# Fitting a helical minibinder to FrzA

This site on FrzA, from Myxococcus xanthus, poses a mixed chemical problem. Proline-rich loops, strands and part of a helix present nonpolar surface alongside flexible, charged arginines. A binder has to cover that surface while leaving charges and backbone groups either in water or with suitable partners.

Target sequence: MAPDRALAAQARPEQEFFCFRVGDLRLGVPSENVLEVLRAGLLTPLPRTPSFIMGVTGHRGEVLPVLDLLRFLSKGEARIGPRTRLFVGVTGSYVAGVVADTVLGLRRIPVADILPPPLGGDAAAEHLLGVVQASGNQEAINLLNFSKLLQTARQRAVAR

Starting binder: MSKAEDEKLEKNISPEDLKELVDAMRTVAEANGDKKHLKMLEKAAKAGDVDEIHTLAFEIIMAHLKSPEAKELVYTFNRIYEKIMAQ

Predicted structure:
């Protein structure tokens, strides 16, 4: 029956995002970019770092740089307090911790619901996959292109 | 680190602590076969270029995050940082 096949063809592909809040921003990163979530511990500051690198911490026997996404996106400064979390973000061979004030959880989002970033946006918009508007009991969220973001952060960190 | 903290660290690091930092950096670069950073480090150390030494410390750590020697470099830097910031 052609109607049954047409209805099935309207099934909407979804993508899963790890969602969190930092400052006033609600953000999602593709869940494949998140290895694990940790309590934020003591960070060792490093000299001559870009402002968006808060410092380093030990993780699984290795040195883990920790990013301040608010500074990276020019949206303020992250703060570390007793409830602060880090998620370990990965893309290819790059690994970094990212500060999250609150972990909001995993959210599956239909790709069709992901809108382009606003036109004429600031530099932060270049790091977005898209935005999801508020709907029902779900709040709006900005979806990061985490692979691009981490590559850019790495390039800026080593640029002279 | 803030710009003010970078300046305080650069201006107040003792010659003994600077040597210890350079020695830890050399150990990381040597253990990892990092001839490029070794060359830059020896040039900076010979010139007494504290600003370049601090820049290289960050770069060497970032280049060798998985190296056990890089953990020791981070520990060395942290001890120096805490000493100076307590002044």
């Amino acid at each position: 029956m052609a109607p049954d096949r047409a209805l099935a063809a309207q099934a909407r592909p979804e993508q899963e995002f790890f969602c969190f809040r930092v400052g006033d921003l609600r953000l999602g990163v593709p869940s494949e970019n998140v290895l694990e979530v940790l309590r934020a511990g003591l960070l060792t500051p490093l000299p001559r770092t870009p402002s968006f690198i808060m410092g380093v911490t030990g993780h699984r026997g290795e040195v883990l740089p920790v990013l301040d996404l608010l500074r990276f996106l020019s949206k303020g400064e992250a703060r570390i307090g007793p409830r602060t979390r880090l998620f370990v973000g990965v893309t290819g061979s790059y690994v970094a911790g990212v500060v999250a004030d609150t972990v909001l959880g995993l959210r599956r989002i239909p790709v069709a619901d992901i809108l382009p970033p606003p036109l004429g946006g600031d530099a932060a918009a270049e790091h977005l996959l898209g935005v999801v508007q508020a709907s029902g009991n779900q709040e709006a969220i900005n979806l990061l292109n985490f692979s691009k973001l981490l590559q850019t952060a790495r390039q800026r960190a080593v640029a002279r | 680190m803030s710009k003010a903290e970078d300046e305080k660290l650069e201006k107040n690091i003792s010659p003994e602590d600077l040597k210890e930092l350079v020695d830890a950096m050399r150990t990381v670069a040597e253990a990892n076969g990092d001839k490029k950073h070794l060359k830059m480090l020896e040039k900076a150390a010979k010139a007494g270029d504290v600003d370049e030494i601090h820049t290289l410390a960050f770069e060497i750590i970032m280049a060798h995050l998985k190296s056990p020697e890089a953990k020791e470099l981070v520990y060395t830097f942290n001890r120096i940082y805490e000493k100076i910031m307590a002044q």

All structures and binding effects here are computed rather than measured. Each variant is compared with the parent sequence, meaning the best design so far. Target residues are marked as target or FrzA; all others belong to the binder.

## 1. D51E and N78H

D51, in helix 4, forms a salt bridge with target R48, while N78, in helix 5, rests against target T44. Predicted affinity improves greatly over the starting sequence, and both substitutions carry forward.

E51 keeps the bridge and also packs against that arginine, H78 stays on target T44, and M1 gains a backbone hydrogen bond with target L46. The larger side chains may fit more closely, though neither can be credited alone.

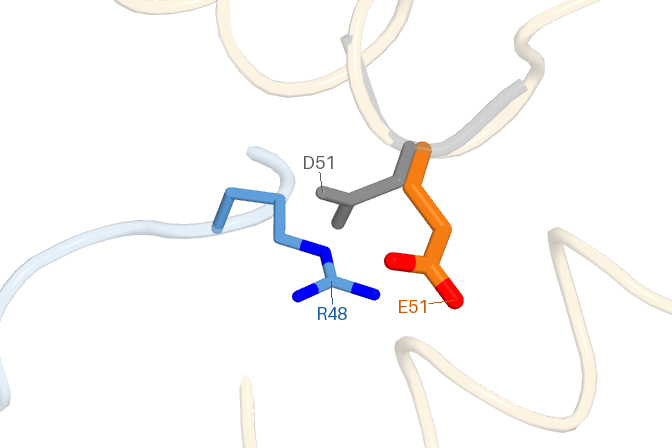
D51E beside target R48, with the old side chain gray, the new one orange and target residues blue. Only one of the repeated predictions is pictured each time, with dashes for its possible hydrogen bonds; the text follows the consensus of the predictions, so the two can differ.

## 2. M1S and M40Q

M1 lies across target P45, L46 and P47 and hydrogen-bonds through its backbone to target L46 and T49; M40, in helix 3, grazes target R160. Set against the parent sequence, this variant is a slightly stronger predicted binder, so both substitutions stay.

S1 gives up the packing but bonds to the backbone of target L46 through both main chain and hydroxyl, which may explain the small gain. Q40 remains peripheral.

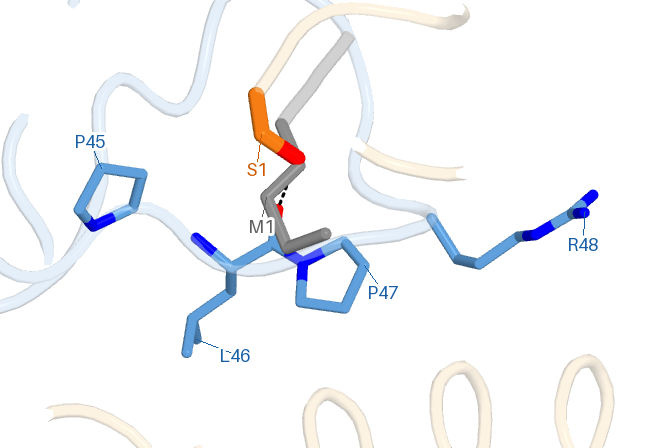
M1S with target P45, L46, P47 and R48.

## 3. M62D and L65F

M62, in helix 4, contacts target P65 and R154. Loop residue L65 touches target V63 and P65, pairing backbones with the valine. Relative to the parent sequence, the variant is predicted to bind far worse and is dropped.

The binder docks differently, with D62 bridging to target R85 and F65 settling around target F18 and V37. A charge on a nonpolar patch, a bulky ring, or both may disfavor the original pose.

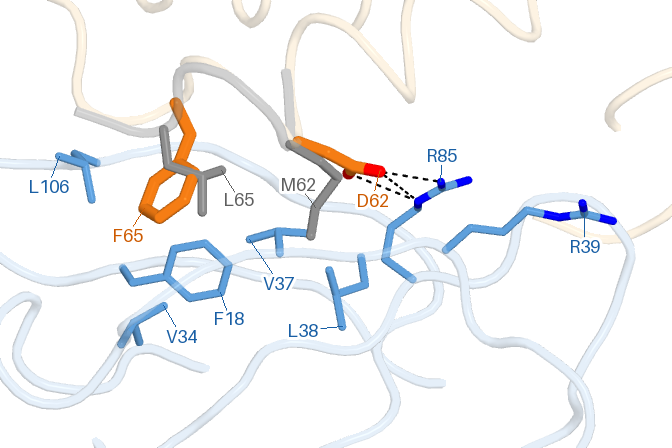
L65F and M62D, with the parent overlaid on the variant's pose, near target F18, V34, V37, L38, R39, R85 and L106.

## 4. Q40M and E51K

Q40 scarcely reaches target R160, and E51 pairs with target R48. Modelled affinity is about the same, so the parent sequence stands.

M40 is just as marginal, while K51 still lies against the arginine despite the like charge. Packing may matter more here than the salt bridge.

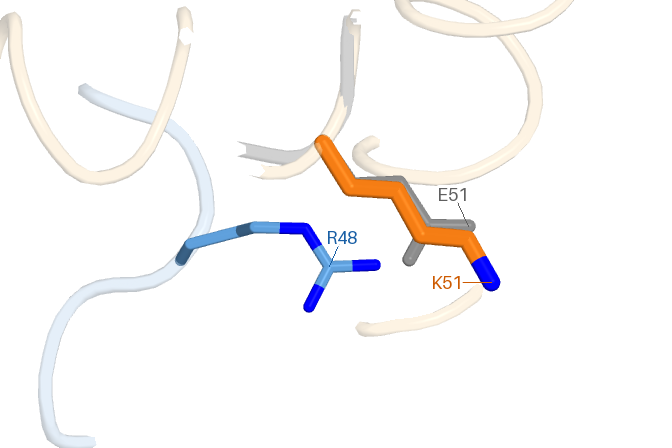
E51K beside target R48.

## 5. T76K and H78R

T76, in helix 5, has no lasting target contact; H78 touches target L42 and T44 and hydrogen-bonds to the threonine. The variant is a roughly equivalent binder in the prediction and is not adopted.

K76 stays off the interface. R78 covers the same residues without the hydrogen bond, suggesting that this bond is dispensable.

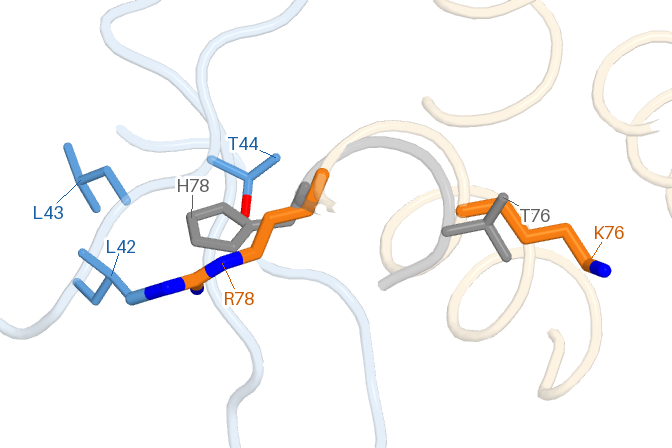
H78R and T76K with target L42, L43 and T44.

## 6. E52D and K71Q

E52, in helix 4, bridges to target R160, and K71, in helix 5, leans on target G61. The variant is expected to bind much like the parent sequence, which stays.

D52 preserves the bridge, so a shorter acid seems adequate. Q71 bonds to the backbone of target G61, perhaps offsetting the loss of M62's contacts with target R154.

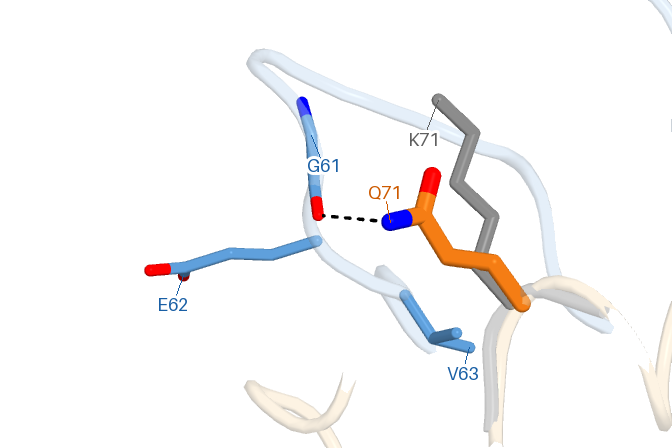
K71Q with target G61, E62 and V63.

## 7. V74Q and H78M

V74, in helix 5, nestles among target T44, V56 and V63, while H78 covers target L42 and T44. Computed affinity falls sharply, and neither substitution is kept.

No reliable docking arrangement emerges. Forcing a polar amide into valine's largely nonpolar niche is a plausible cause, but H78M may contribute.

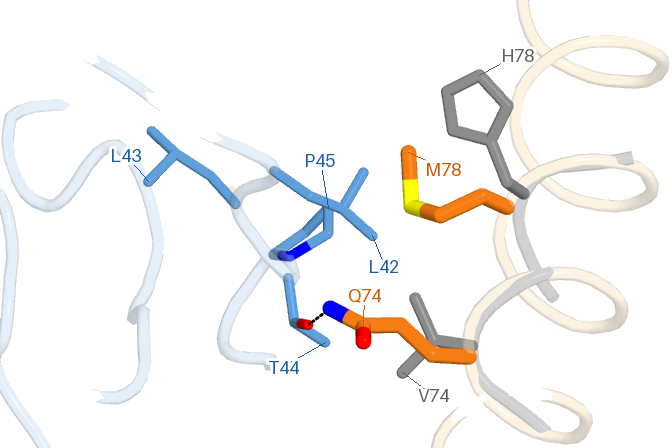
V74Q and H78M, with the parent overlaid on the variant's pose, near target L42, L43, T44 and P45.

## 8. Q40E and I61F

Q40 sits at the fringe of target R160; I61, in helix 4, touches target L46. Set against the parent sequence, this is a much weaker predicted binder and is discarded.

E40 gains a bridge to target R160, but F61 lies on target V56, V63 and P65, and L65 loses its backbone bond to target V63. The ring probably crowds that pairing.

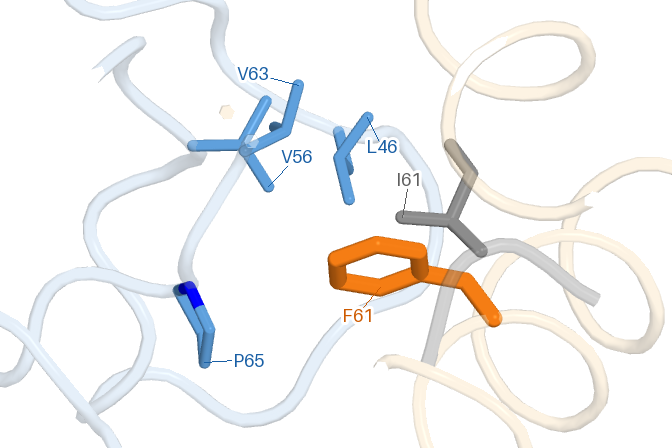
I61F among target L46, V56, V63 and P65.

## 9. E59D and H78V

E59, in helix 4, forms a salt bridge with target R160, and H78 contacts target L42 and T44. The variant is modelled to bind far worse, leaving the parent sequence unchanged.

D59 hardly reaches FrzA, E52 also loses its bridge to target R160, and V78 retains only target T44. Insufficient reach at either position could be responsible.

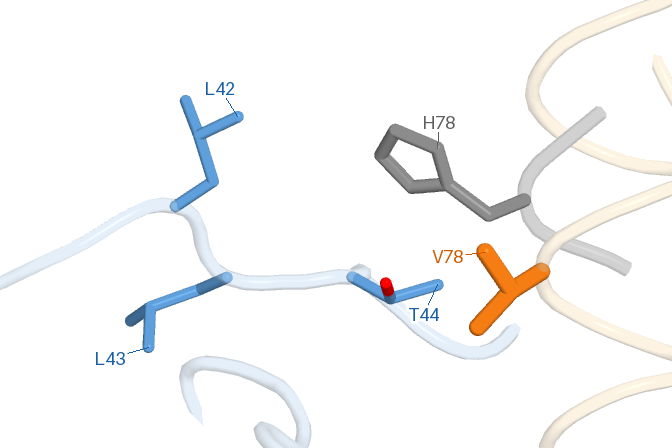
H78V with target L42, L43 and T44.

## 10. E51Y and E52Y

These glutamates pair with target R48 and R160, respectively. Predicted affinity is greatly diminished, and the tyrosines are rejected.

Y51 still lies against target R48, but Y52 finds no stable partner, and E59's bridge disappears too. Since position 51 has already tolerated losing its acid, leaving target R160 unpaired seems the likelier cost, although ring bulk could matter.

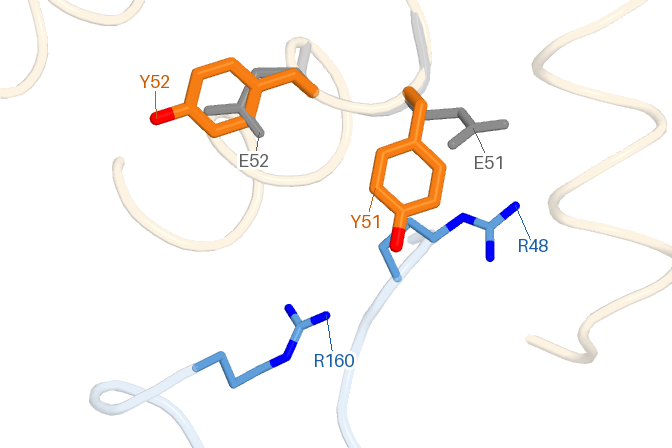
E51Y and E52Y with target R48 and R160.

## 11. E51I and K66R

E51 packs and pairs with target R48, while loop residue K66 touches target E62. The variant is computed to be about as strong a binder as the parent sequence, which is retained.

I51 keeps the packing, D6 picks up a bridge to target R48, and R66 forms one with target E62. These new ion pairs may simply compensate for what is lost.

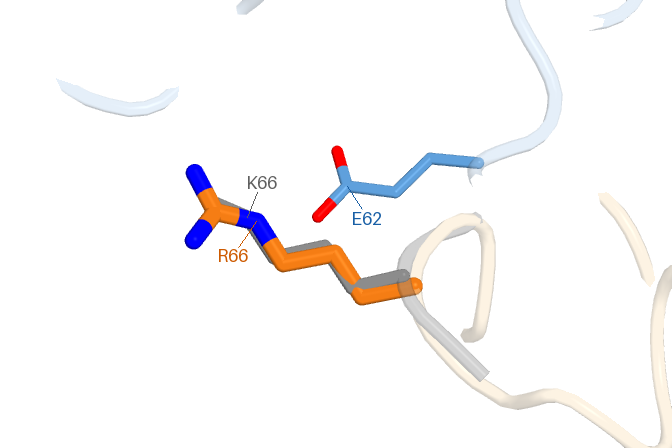
K66R beside target E62.

## 12. E51W and F58V

E51 meets target R48, and F58, in helix 4, spans target L46, T49, I53 and A157. Relative to the parent sequence, the variant is expected to bind far worse and is set aside.

Its placement on FrzA is uncertain. Valine probably cannot fill the space that phenylalanine occupies between the target's loop and helix, though the bulky tryptophan may also interfere.

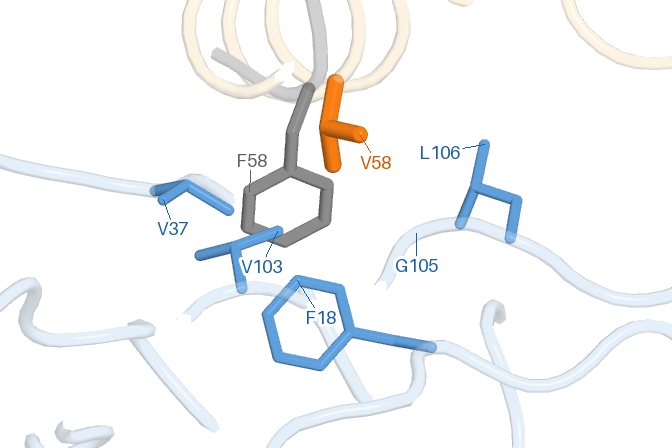
F58V, with the parent overlaid on the variant's pose, near target F18, V37, V103, G105 and L106.

## 13. D6T and F77V

D6, in helix 1, touches target P47 and bonds to the backbone of target R48; F77, in helix 5, covers target L46 and P47. Modelled affinity drops steeply, so neither substitution stays.

T6 merely rests against target R48, and V77 reaches only target L46. Reduced cover on the proline and the missing hydrogen bond are both plausible costs.

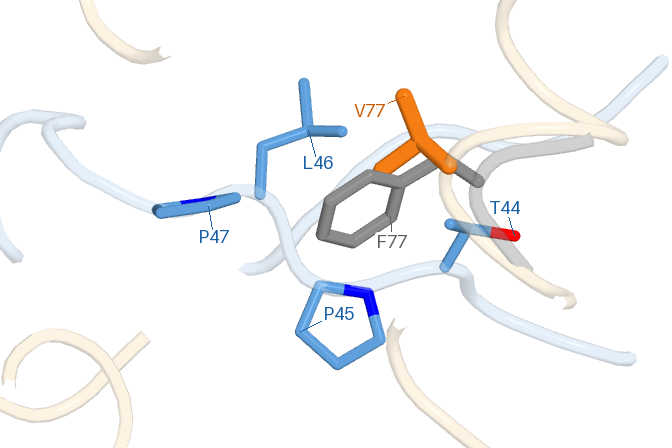
F77V with target T44, P45, L46 and P47.

## 14. E5F and T55I

E5, in helix 1, makes no persistent contact, and T55, in helix 4, only brushes target R48 and R160. The variant is a stronger predicted binder and becomes the parent sequence.

F5 spreads over target P45, L46 and P47, I55 packs against target R48, and S1 shifts its hydrogen bonds to target R48 and T49. Aromatic faces suit proline rings, and isoleucine suits arginine's aliphatic stem, so either substitution may help.

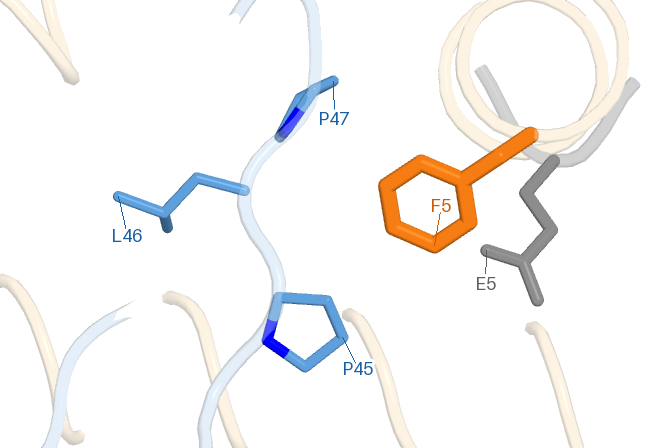
E5F with target P45, L46 and P47.

## 15. F5M and E51K

F5 covers target P45 through P47, and E51 bridges to target R48. The variant is predicted to bind about the same, so the parent sequence remains.

M5 still touches both prolines, and K51 again lies along the arginine. A sizeable nonpolar group at position 5 apparently serves without being aromatic.

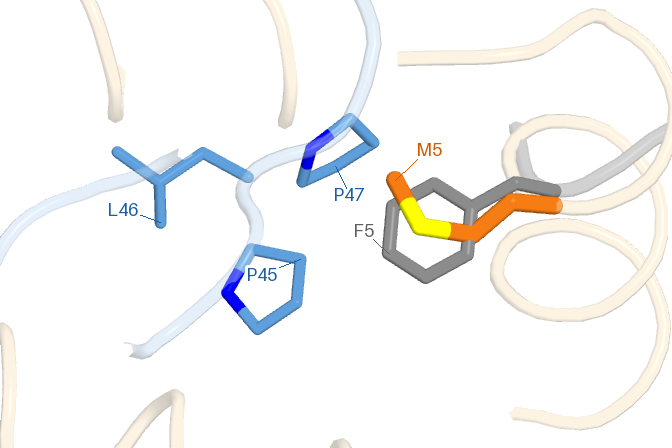
F5M with target P45, L46 and P47.

## 16. F5A and E59R

F5 sits on the target's proline-rich loop, while E59 pairs with target R160. Computed affinity is far below that of the parent sequence, and the variant is dropped.

A5 loses touch with FrzA. R59 bonds to the backbone of target A159 and R160 but brings like charges together, and E52's bridge is lost. Both lost packing and repulsion may contribute.

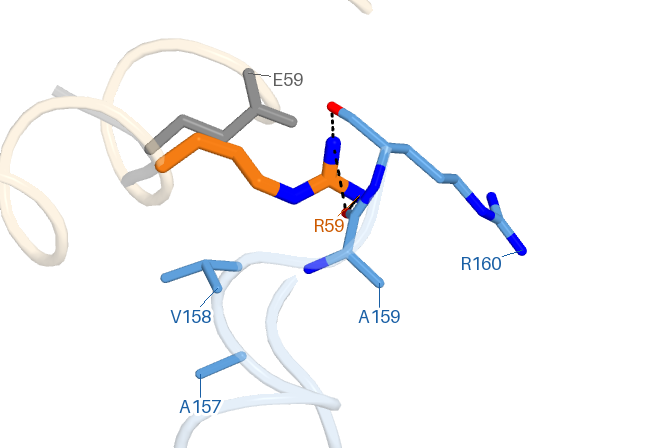
E59R with target A157, V158, A159 and R160.

## 17. I55Q and F77V

I55 rests on target R48; F77 now contacts target T44, L46 and P47. Set against the parent sequence, the variant is a weaker modelled binder and is not kept.

Q55 maintains its contact, but V77 only skims the loop, and Y81 leaves target P45. Both variants containing F77V lose ground, which suggests that the ring matters, although neither isolates it.

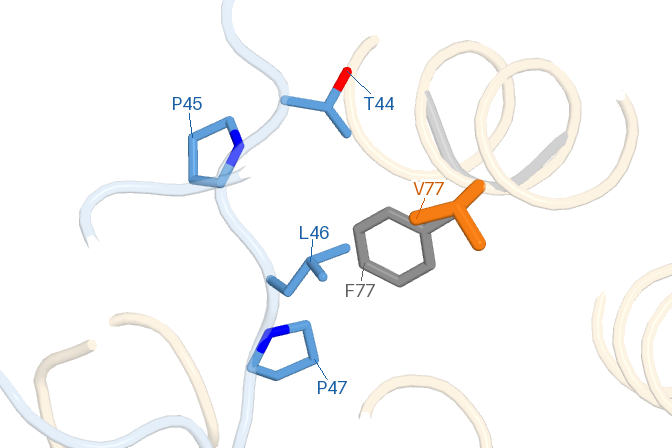
F77V beside target T44, P45, L46 and P47.

## 18. E51K and I55T

E51 and I55 both lie against target R48, with E51 adding a salt bridge. The variant is predicted to bind far worse, and the parent sequence stands.

T55 and the backbone of K51 hydrogen-bond to that arginine, while S1 loses loop contacts and S2 gains some. Changing both neighbors may unsettle this region, but variant 4 tolerates K51 with T55, so the contacts do not fully explain the drop.

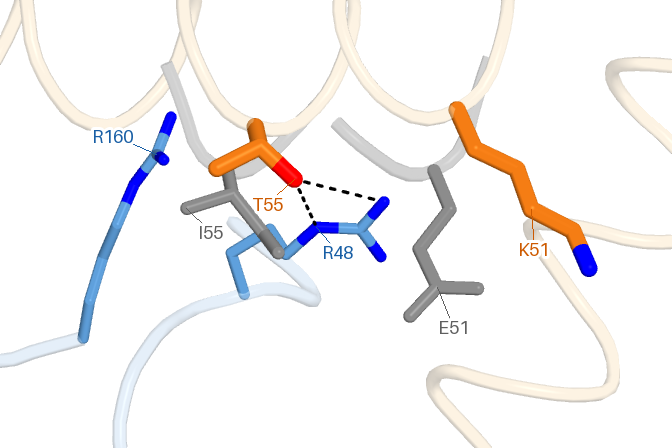
I55T and E51K with target R48 and R160.

## What FrzA wants from a binder

The best design overall is variant 14, carrying M1S, E5F, M40Q, D51E, T55I and N78H. Its interface is confidently modelled, and its predicted binding is far better than the start's.

Final binder: SSKAFDEKLEKNISPEDLKELVDAMRTVAEANGDKKHLKQLEKAAKAGDVEEIHILAFEIIMAHLKSPEAKELVYTFHRIYEKIMAQ

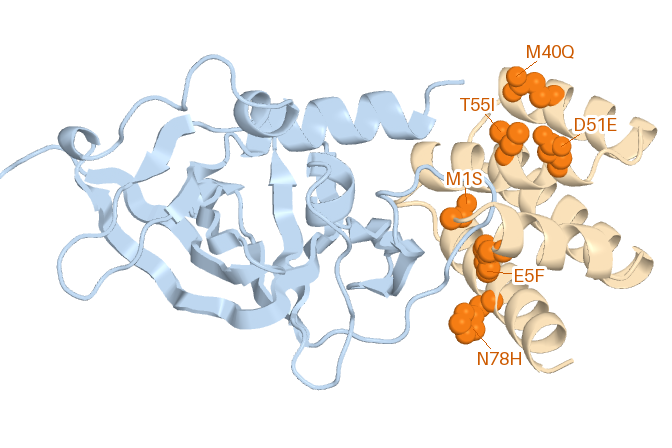
The whole final complex, with FrzA pale blue, the binder pale orange and side chains that differ from the start as orange spheres.

The predictions favor a well-fitted nonpolar center: F58 between the target's loop and helix, and F77 plus phenylalanine or methionine at position 5 on the proline-rich loop. I61, M62, L65 and V74 are best left as they are, preserving L65's backbone pairing with target V63. At position 78, histidine or arginine supplies the reach to cover target L42 and T44.

The target's arginines appear to have different needs. Target R160 favors acids, with glutamate at binder position 59 and either acid at 52. Target R48 favors packing from positions 51 and 55 and a hydrogen bond from D6 to its backbone, while the charge at 51 is often negotiable.

Because substitutions come in pairs, individual assignments remain inferences. Still, the predictions argue against small side chains in place of F5, F58 or F77, putting polar groups at 62 or 74, adding rings at 51, 61 or 65, combining K51 with T55 in the final design, or leaving target R160 without acidic partners.